# Tuning a minibinder against a halobacterial thioredoxin family protein

The starting design is a 79-residue minibinder that rests its third helix against a thioredoxin family protein from Halobacteria, with some help from its first helix. All structures and binding changes here come from computation, with nothing measured at the bench.

Target sequence: MTANGGNGGGSLENERDKCGRSVPASVSDNPEKPLRVENADKLHEVIAAHGLVLVDCYTNGCTLCQAIEPVVGNVARATDATVVMVNPGNDLSLVERYNIRSVPTLLLFEDGNLVGRMADGFRGTDAVVAFVEETAS

Starting binder: SAEAHRIINEVLGKAQAVFKSHGYRMSKGQMRRLMDAAEREVFRQAKAAGFSPRQARAMFTYLRIQFDPYVYAERRRHQ

The two are predicted to dock like this:
């Protein structure tokens, strides 16, 4: 994985290290904050635009989802994964397509393909980082 | 869709009311029976509204996604 985003070594503006992928100008490589998307179409746009995407499936009023939100924010900063948050209630096709049975559910996509799933309730930053790094090629 | 969410919310509300009527305490067997009843009702209404069995499955799964955290929270509040 390439970790040379704008936080590498220097404090001045540096061109991001790129893995040769082309992305839309409005979507930066390796965002440091989770993106929120409203439906399956937007989710799949992000999955297609980035090489490694961690999807946090949540619902409103879910205490465990709220507790894990800082964790996935840390993962966005500690790994090359683009982190995306989606409420499958906004598009129930997501529930069917990805067999989402509980929240929070973390889905890992690599090059557009689902390669991993973590639906273990609350897991801390180290566990989720390990999941991302051990599951990704 | 709006009709799918109407069905989900109606059945979810009824399930929540049953859980409340039991003082927010139900055994695993009681909870299983409650969820079996909720599933049957979602499928009945979904079929009547023209949804496919796969859509009805997604609707019930989403009901569970909302119901399980509600149960967890209410149990903690009423321990």
């Amino acid at each position: 994985m390439t970790a040379n985003g704008g936080n590498g070594g220097g404090s001045l503006e540096n061109e991001r290290d790129k893995c040769g992928r082309s992305v839309p100008a409005s979507v930066s490589d390796n965002p440091e904050k989770p993106l929120r998307v409203e439906n399956a179409d937007k989710l799949h746009e992000v999955i297609a635009a980035h090489g490694l995407v961690l999807v946090d499936c949540y619902t409103n009023g879910c205490t465990l989802c709220q507790a894990i939100e800082p964790v996935v924010g840390n993962v966005a900063r500690a790994t090359d994964a683009t982190v995306v948050m989606v409420n499958p209630g906004n598009d129930l096709s997501l529930v069917e397509r990805y067999n989402i049975r509980s929240v929070p559910t973390l889905l890992l996509f690599e090059d557009g393909n689902l390669v991993g799933r973590m639906a273990d309730g609350f897991r801390g930053t180290d566990a989720v980082v390990a999941f991302v790094e051990e599951t990704a090629s | 869709s709006a009709e799918a969410h109407r069905i989900i919310n109606e059945v979810l509300g009824k399930a929540q009311a049953v859980f409340k009527s039991h003082g927010y305490r139900m055994s695993k067997g009681q909870m299983r029976r409650l969820m079996d009843a909720a599933e049957r009702e979602v499928f009945r209404q979904a079929k009547a509204a023209g949804f496919s069995p796969r859509q009805a499955r997604a609707m019930f799964t989403y009901l569970r996604i909302q119901f399980d955290p509600y149960v967890y929270a209410e149990r903690r509040r009423h321990q």

Along binder helix 3, Arg54 meets target Glu96, Ala58 sits against target Val95 and Glu96, and Thr61 touches target Val95 and Arg101. Binder Tyr62 lies on target Gly89 and Leu92, while binder Ile65 covers the target loop from Ile100 to Val103. From helix 1, binder His5 hydrogen-bonds to the backbone of target Gly89.

Each swap is made on the binder and compared with the current lead, the best design so far.

## Trial 1: alanine 58 to glycine

In the predictions, changing alanine 58 to glycine appears to compromise binding severely. Alanine contacts target Val95 and Glu96, whereas glycine only grazes Val95. Losing the methyl group likely costs both packing and helix stability, so alanine stays.

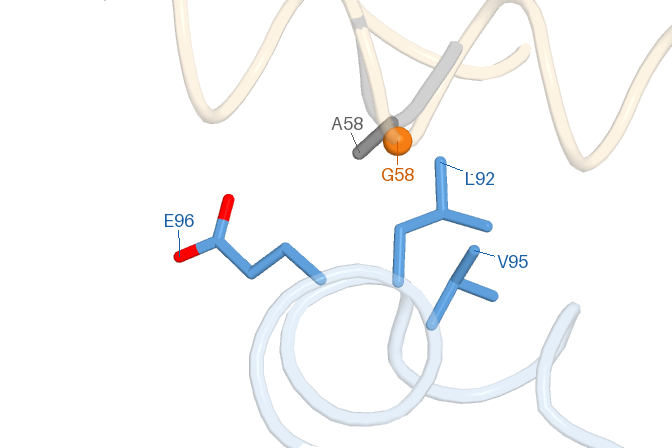
Alanine 58 to glycine, with the old side chain in gray, the new residue in orange, and target Leu92, Val95 and Glu96 in blue. Only one of the repeated predictions is pictured each time, with dashes for its possible hydrogen bonds; the description keeps to bonds found in a majority of the models.

## Trial 2: isoleucine 8 to valine

Swapping isoleucine 8 to valine appears highly detrimental to predicted binding. This helix 1 isoleucine only brushes target Leu92, yet with valine the binder cannot be placed reliably. So light a contact doesn't explain the loss. Isoleucine is retained.

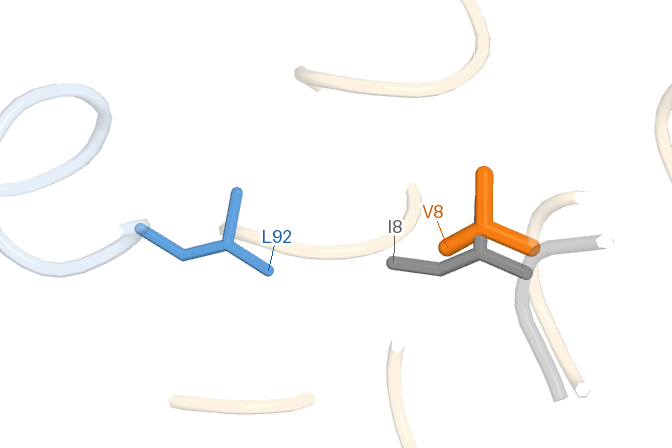
Isoleucine 8 to valine, beside target Leu92.

## Trial 3: alanine 73 to lysine

The alanine 73 to lysine variant is predicted to bind more strongly, and becomes the current lead. Neither residue makes a consistent target contact from this spot late in helix 3. Longer-range electrostatics could contribute, but the contacts offer no explanation.

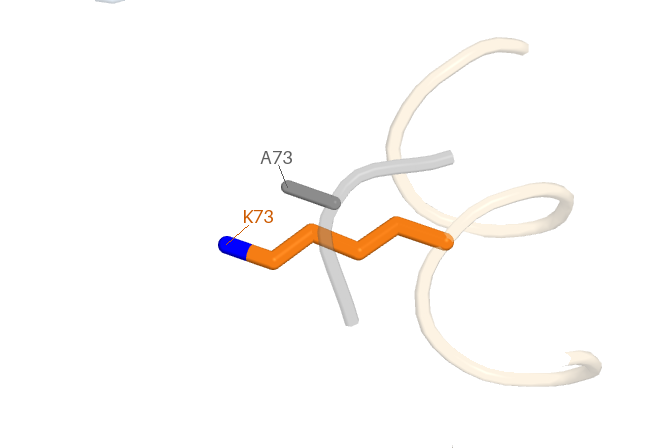
Alanine 73 to lysine, with no target residue near enough to draw.

## Trial 4: tyrosine 62 to phenylalanine

As a result of changing tyrosine 62 to phenylalanine, computed affinity increases. In the current lead, tyrosine lies against target Thr59, Gly89 and Leu92. Phenylalanine keeps those contacts and adds target Pro88. Removing the hydroxyl plausibly lets the ring settle onto this largely nonpolar patch without burying a polar group. The swap carries forward.

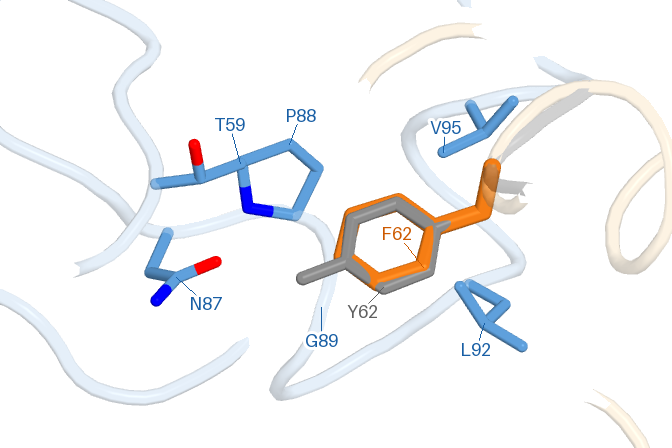
Tyrosine 62 to phenylalanine, among target Thr59, Pro88, Gly89 and Leu92.

## Trial 5: isoleucine 65 to glutamate

Isoleucine 65 to glutamate on the binder sends modelled binding far below the current lead. Isoleucine nestles against target Ile100, Arg101 and Val103, while the glutamate variant finds no dependable placement. Even with an arginine nearby, a charge between those greasy side chains is probably too costly. Isoleucine stays.

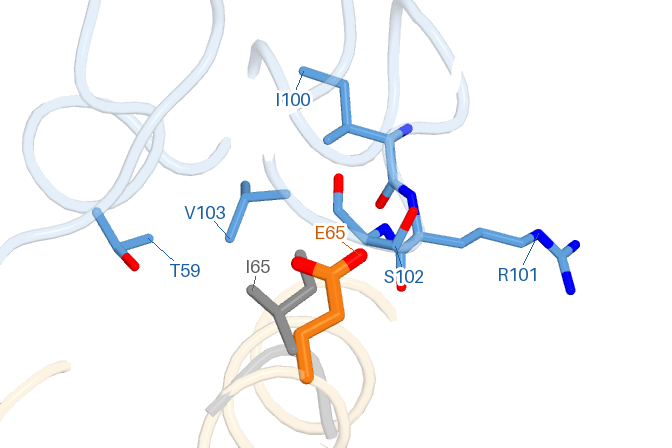
Isoleucine 65 to glutamate, overlaid on the earlier pose, with target Ile100, Arg101, Ser102 and Val103.

## Trial 6: isoleucine 8 to methionine

By the calculations, changing isoleucine 8 to methionine appears to weaken binding greatly. Methionine turns a glancing touch on target Leu92 into real packing, so more contact is no guarantee of improvement. Since valine also fares badly, isoleucine's particular shape may help seat helix 1 within the binder. The swap is dropped.

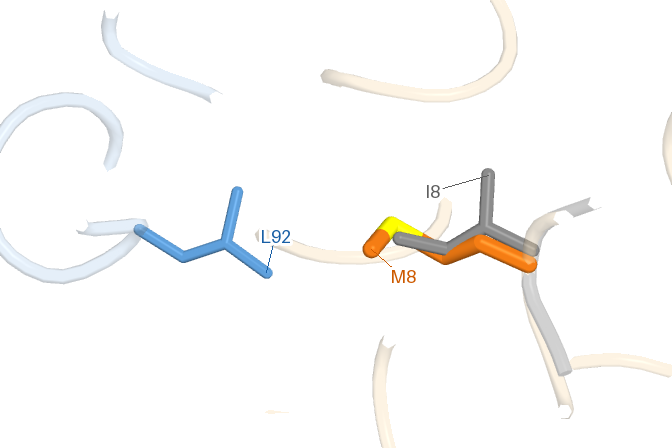
Isoleucine 8 to methionine, next to target Leu92.

## Trial 7: proline 69 to asparagine

Swapping proline 69 to asparagine appears beneficial to predicted binding, giving a new current lead. Proline has no lasting target contact, but asparagine hydrogen-bonds to target Thr59 and rests against target Gly61 and Cys62. Elsewhere, binder Ile65 picks up target Ser102 and binder Tyr72 reaches target Thr63, while binder Phe62 loses target Pro88.

A small amide seems well matched to this target loop. Removing a proline may also relieve strain in helix 3, though the trial cannot separate the two effects.

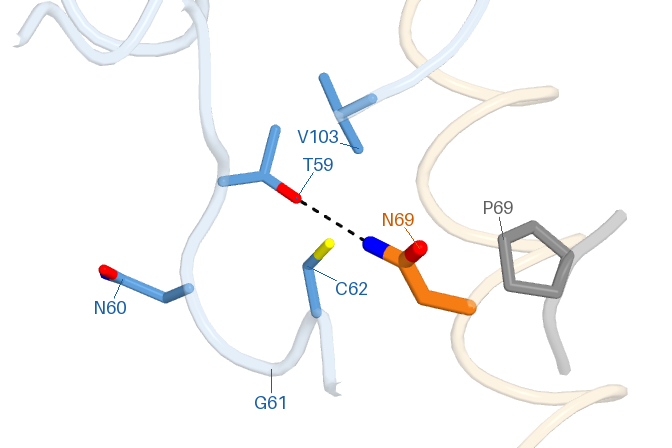
Proline 69 to asparagine, facing target Thr59, Asn60, Gly61 and Cys62.

## Trial 8: alanine 58 to phenylalanine

The alanine 58 to phenylalanine variant is expected to bind far less strongly. Alanine fits against target Val95, and with the ring in its place no convincing complex emerges. Together with the glycine result, this suggests a space that suits a methyl group but cannot take a bulky ring. Alanine remains.

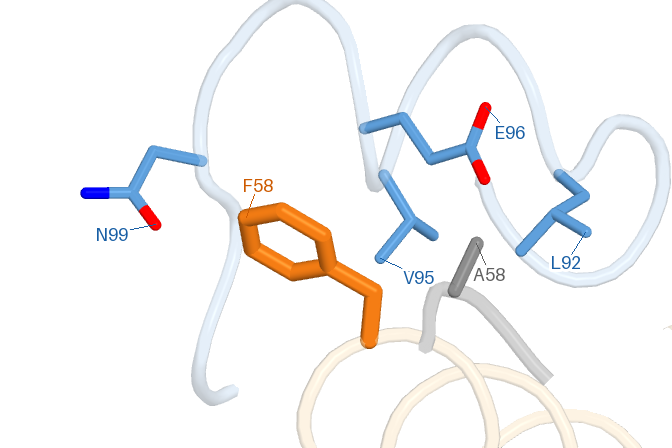
Alanine 58 to phenylalanine, near target Leu92, Val95, Glu96 and Asn99.

## Trial 9: glutamate 74 to methionine

After changing glutamate 74 to methionine, predicted affinity holds. Neither side chain engages the target consistently, which probably explains the tolerance. Neighboring binder Lys73 gains a hydrogen bond to the backbone of target Gly61, but with no clear benefit, and the current lead keeps glutamate.

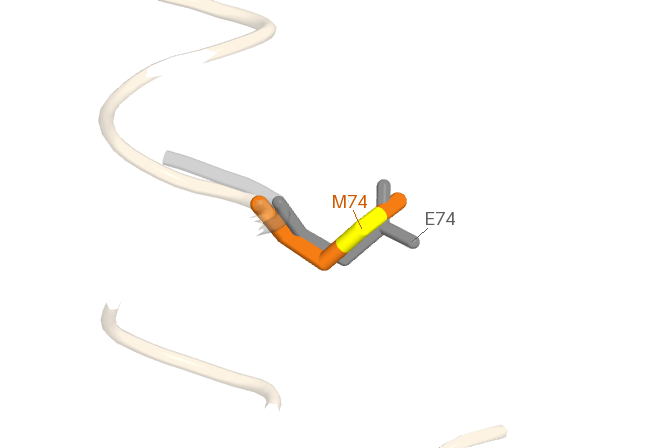
Glutamate 74 to methionine, with no target residue within drawing range.

## Trial 10: phenylalanine 62 to lysine

Phenylalanine 62 to lysine on the binder brings computed binding sharply down. The ring's contacts with target Thr59, Gly89 and Leu92 give way to an uncertain binding position. A flexible, charged chain is presumably a poor substitute for a flat hydrophobic face, and the swap is discarded.

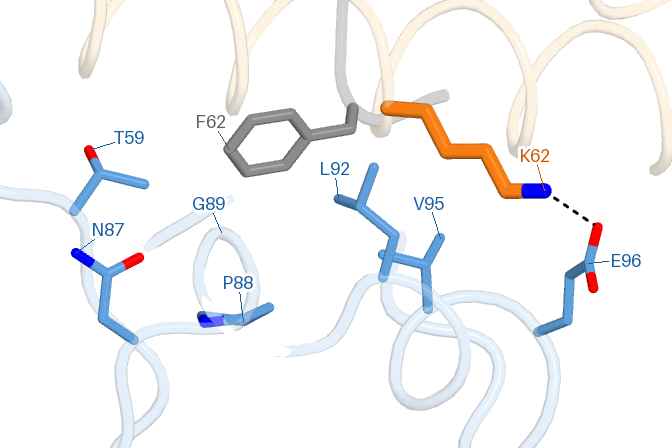
Phenylalanine 62 to lysine, with target Thr59, Gly89, Leu92 and Glu96.

## Trial 11: phenylalanine 62 to threonine

According to the modelling, changing phenylalanine 62 to threonine appears to compromise binding. Where the ring covers target Thr59, Gly89 and Leu92, threonine merely skims target Gly89, Leu92 and Val95, and the binder shifts.

Binder His5 loses both its hydrogen bond and its packing with target Gly89. Binder Arg54 trades packing against target Glu96 for a hydrogen bond to that residue's backbone, while binder Ile8 and Ala58 settle onto target Leu92 and Glu96, respectively. These new contacts apparently cannot make up for the missing ring, so phenylalanine stays.

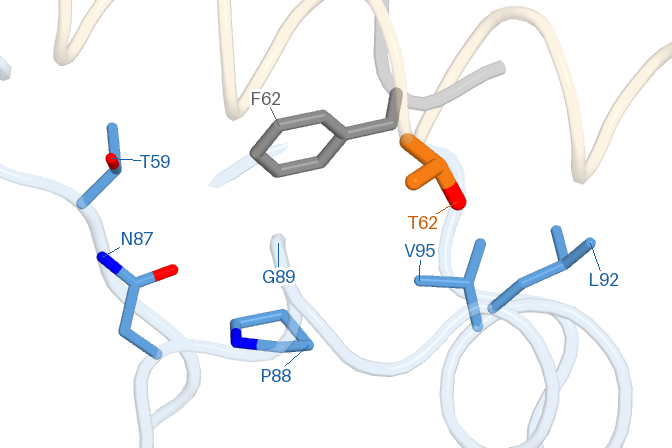
Phenylalanine 62 to threonine, alongside target Thr59, Gly89, Leu92 and Val95.

## Trial 12: arginine 76 to lysine

Swapping arginine 76 to lysine appears inconsequential for predicted binding. Arginine just reaches target Thr63, and lysine makes no persistent contact. The charge is preserved and the lost touch is marginal, so little seems to be at stake. The current lead is unchanged.

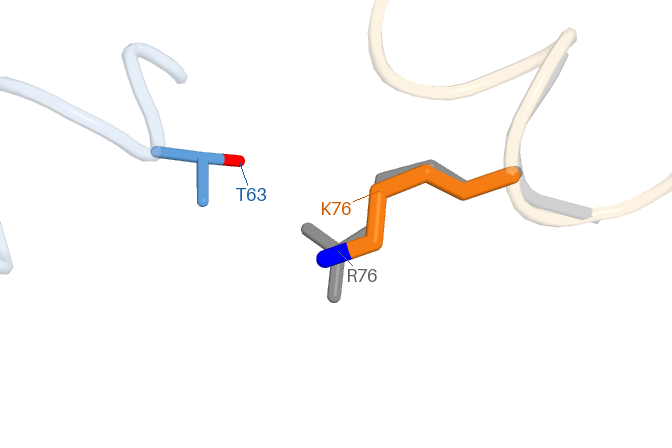
Arginine 76 to lysine, near target Thr63.

## Trial 13: lysine 73 to asparagine

The lysine 73 to asparagine variant is predicted to bind about as strongly as the current lead. Lysine now lightly touches target Gly61 and Thr63, whereas asparagine hydrogen-bonds to the Gly61 backbone and to Thr63. At the interface rim, such bonds may do little more than replace bonds to water. Lysine is kept.

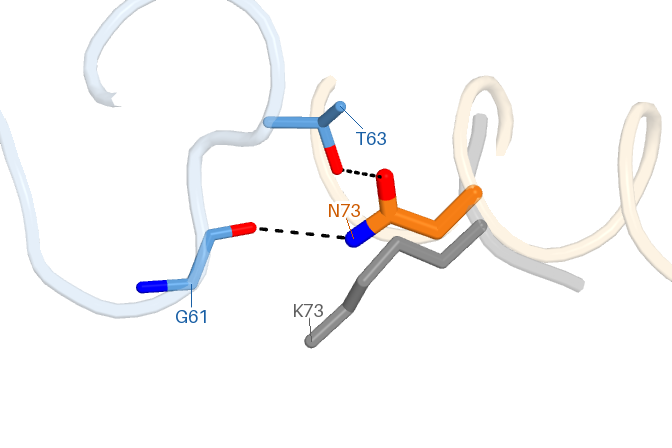
Lysine 73 to asparagine, beside target Gly61 and Thr63.

## Trial 14: asparagine 69 to phenylalanine

As a result of changing asparagine 69 to phenylalanine, modelled affinity falls steeply. Asparagine bonds to target Thr59 and fits against target Gly61 and Cys62, while the variant has no trustworthy docked arrangement. The ring cannot supply that hydrogen bond and may crowd the loop. Asparagine stays.

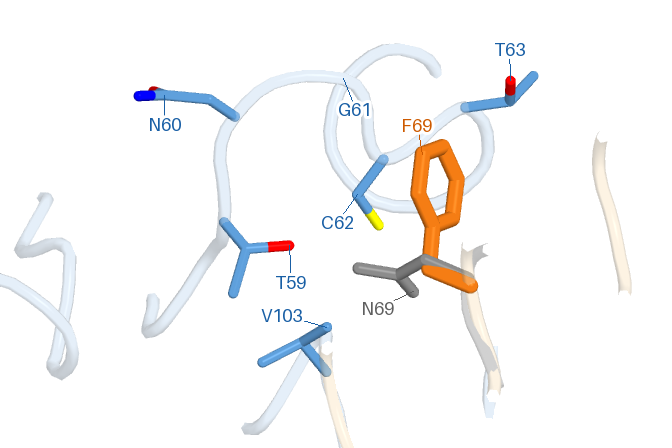
Asparagine 69 to phenylalanine, facing target Thr59, Gly61, Cys62 and Thr63.

## Trial 15: asparagine 69 to leucine

Asparagine 69 to leucine on the binder leaves predicted binding far below the current lead. Leucine still meets target Cys62, but loses target Gly61 and the hydrogen bond to target Thr59. Binder Tyr72 also comes off target Thr63.

Leucine is close to asparagine in size and better at forming helices, so the amide's polar chemistry looks important in its own right. The swap is not kept.

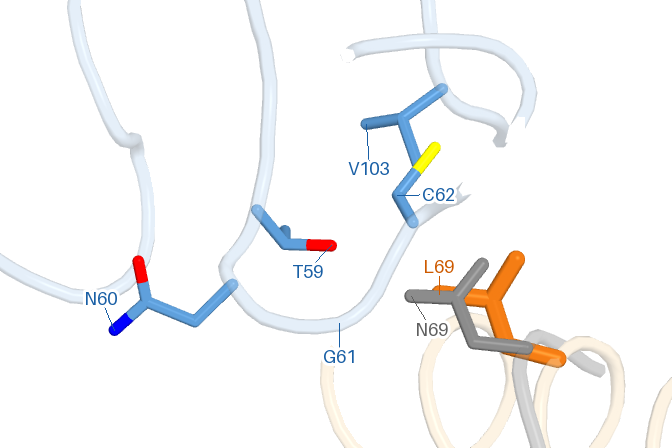
Asparagine 69 to leucine, with target Thr59, Gly61 and Cys62.

## Trial 16: phenylalanine 62 to glutamine

In the calculations, changing phenylalanine 62 to glutamine appears to damage binding badly. The ring's packing against target Thr59, Gly89 and Leu92 is replaced by no well-defined interface. Glutamine is uncharged, so avoiding lysine's charge seems insufficient for this patch. Phenylalanine remains.

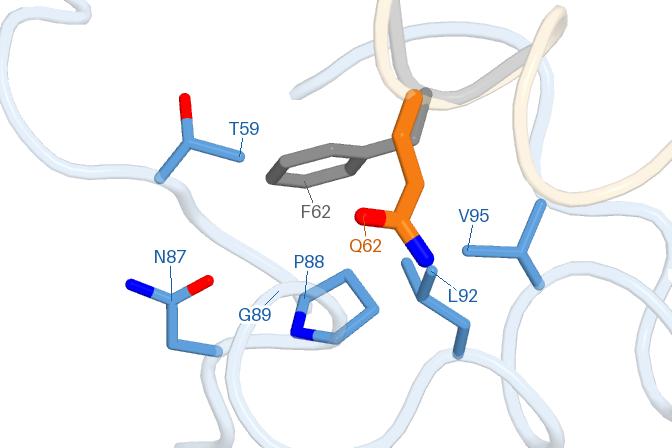
Phenylalanine 62 to glutamine, overlaid on the earlier pose, with target Thr59, Gly89 and Leu92.

## Trial 17: phenylalanine 62 to glycine

Swapping phenylalanine 62 to glycine appears severely detrimental to computed binding. No side chain remains to cover target Thr59, Gly89 and Leu92, and the binder's placement becomes unreliable. Lost packing and a floppier helix probably both contribute. The current lead stands.

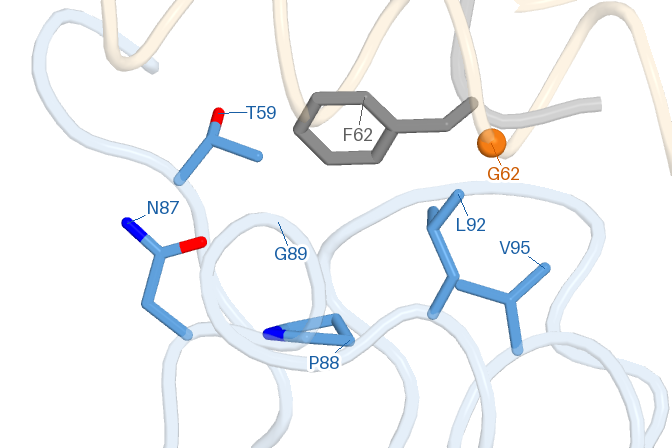
Phenylalanine 62 to glycine, among target Thr59, Pro88, Gly89 and Leu92.

## The resulting design

The best design overall is the one from trial 7, combining alanine 73 to lysine, tyrosine 62 to phenylalanine and proline 69 to asparagine. It is predicted to bind far better than the start, with a confidently modelled interface.

Final binder: SAEAHRIINEVLGKAQAVFKSHGYRMSKGQMRRLMDAAEREVFRQAKAAGFSPRQARAMFTFLRIQFDNYVYKERRRHQ

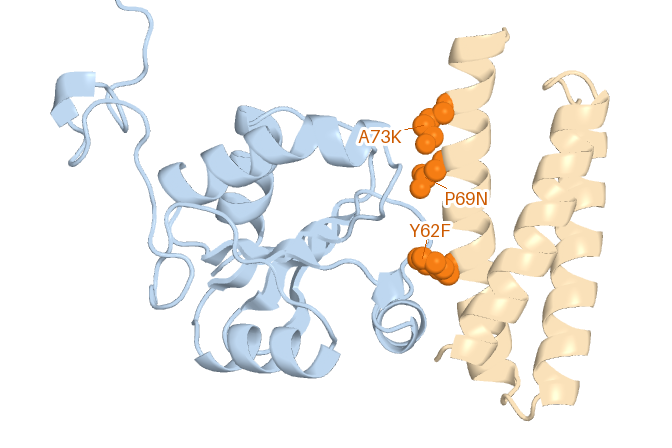
The final complex, with the target in pale blue, the binder in pale orange and side chains that differ from the start as orange spheres.

## What this target wants from a binder

The predictions favor a helix with a hydrophobic center flanked by polar contacts. At binder position 62 they prefer phenylalanine over target Thr59, Gly89 and Leu92. Tyrosine and threonine do less well, and lysine, glutamine and glycine do far worse. They also favor isoleucine over glutamate at binder position 65, against the target's Ile100 to Val103 loop, and a compact alanine at 58, against target Val95. At binder position 69, the preferred side chain is asparagine, which can hydrogen-bond to target Thr59.

Supporting contacts, none tested by a swap, join binder His5 to target Gly89, binder Thr61 to target Val95 and Arg101, and binder Tyr72 to target Thr63. Binder Arg54 also forms a salt bridge with target Glu96, and binder Gln66 hydrogen-bonds to target Thr59.

Binder positions 73, 74 and 76 look more forgiving, although lysine beats alanine at 73, and extra hydrogen bonds there bring no predicted gain. The predictions argue against glycine or a bulky ring at 58, losing the ring at 62, an acid at 65, large nonpolar residues at 69, and valine or methionine in place of binder Ile8, however lightly it touches the target.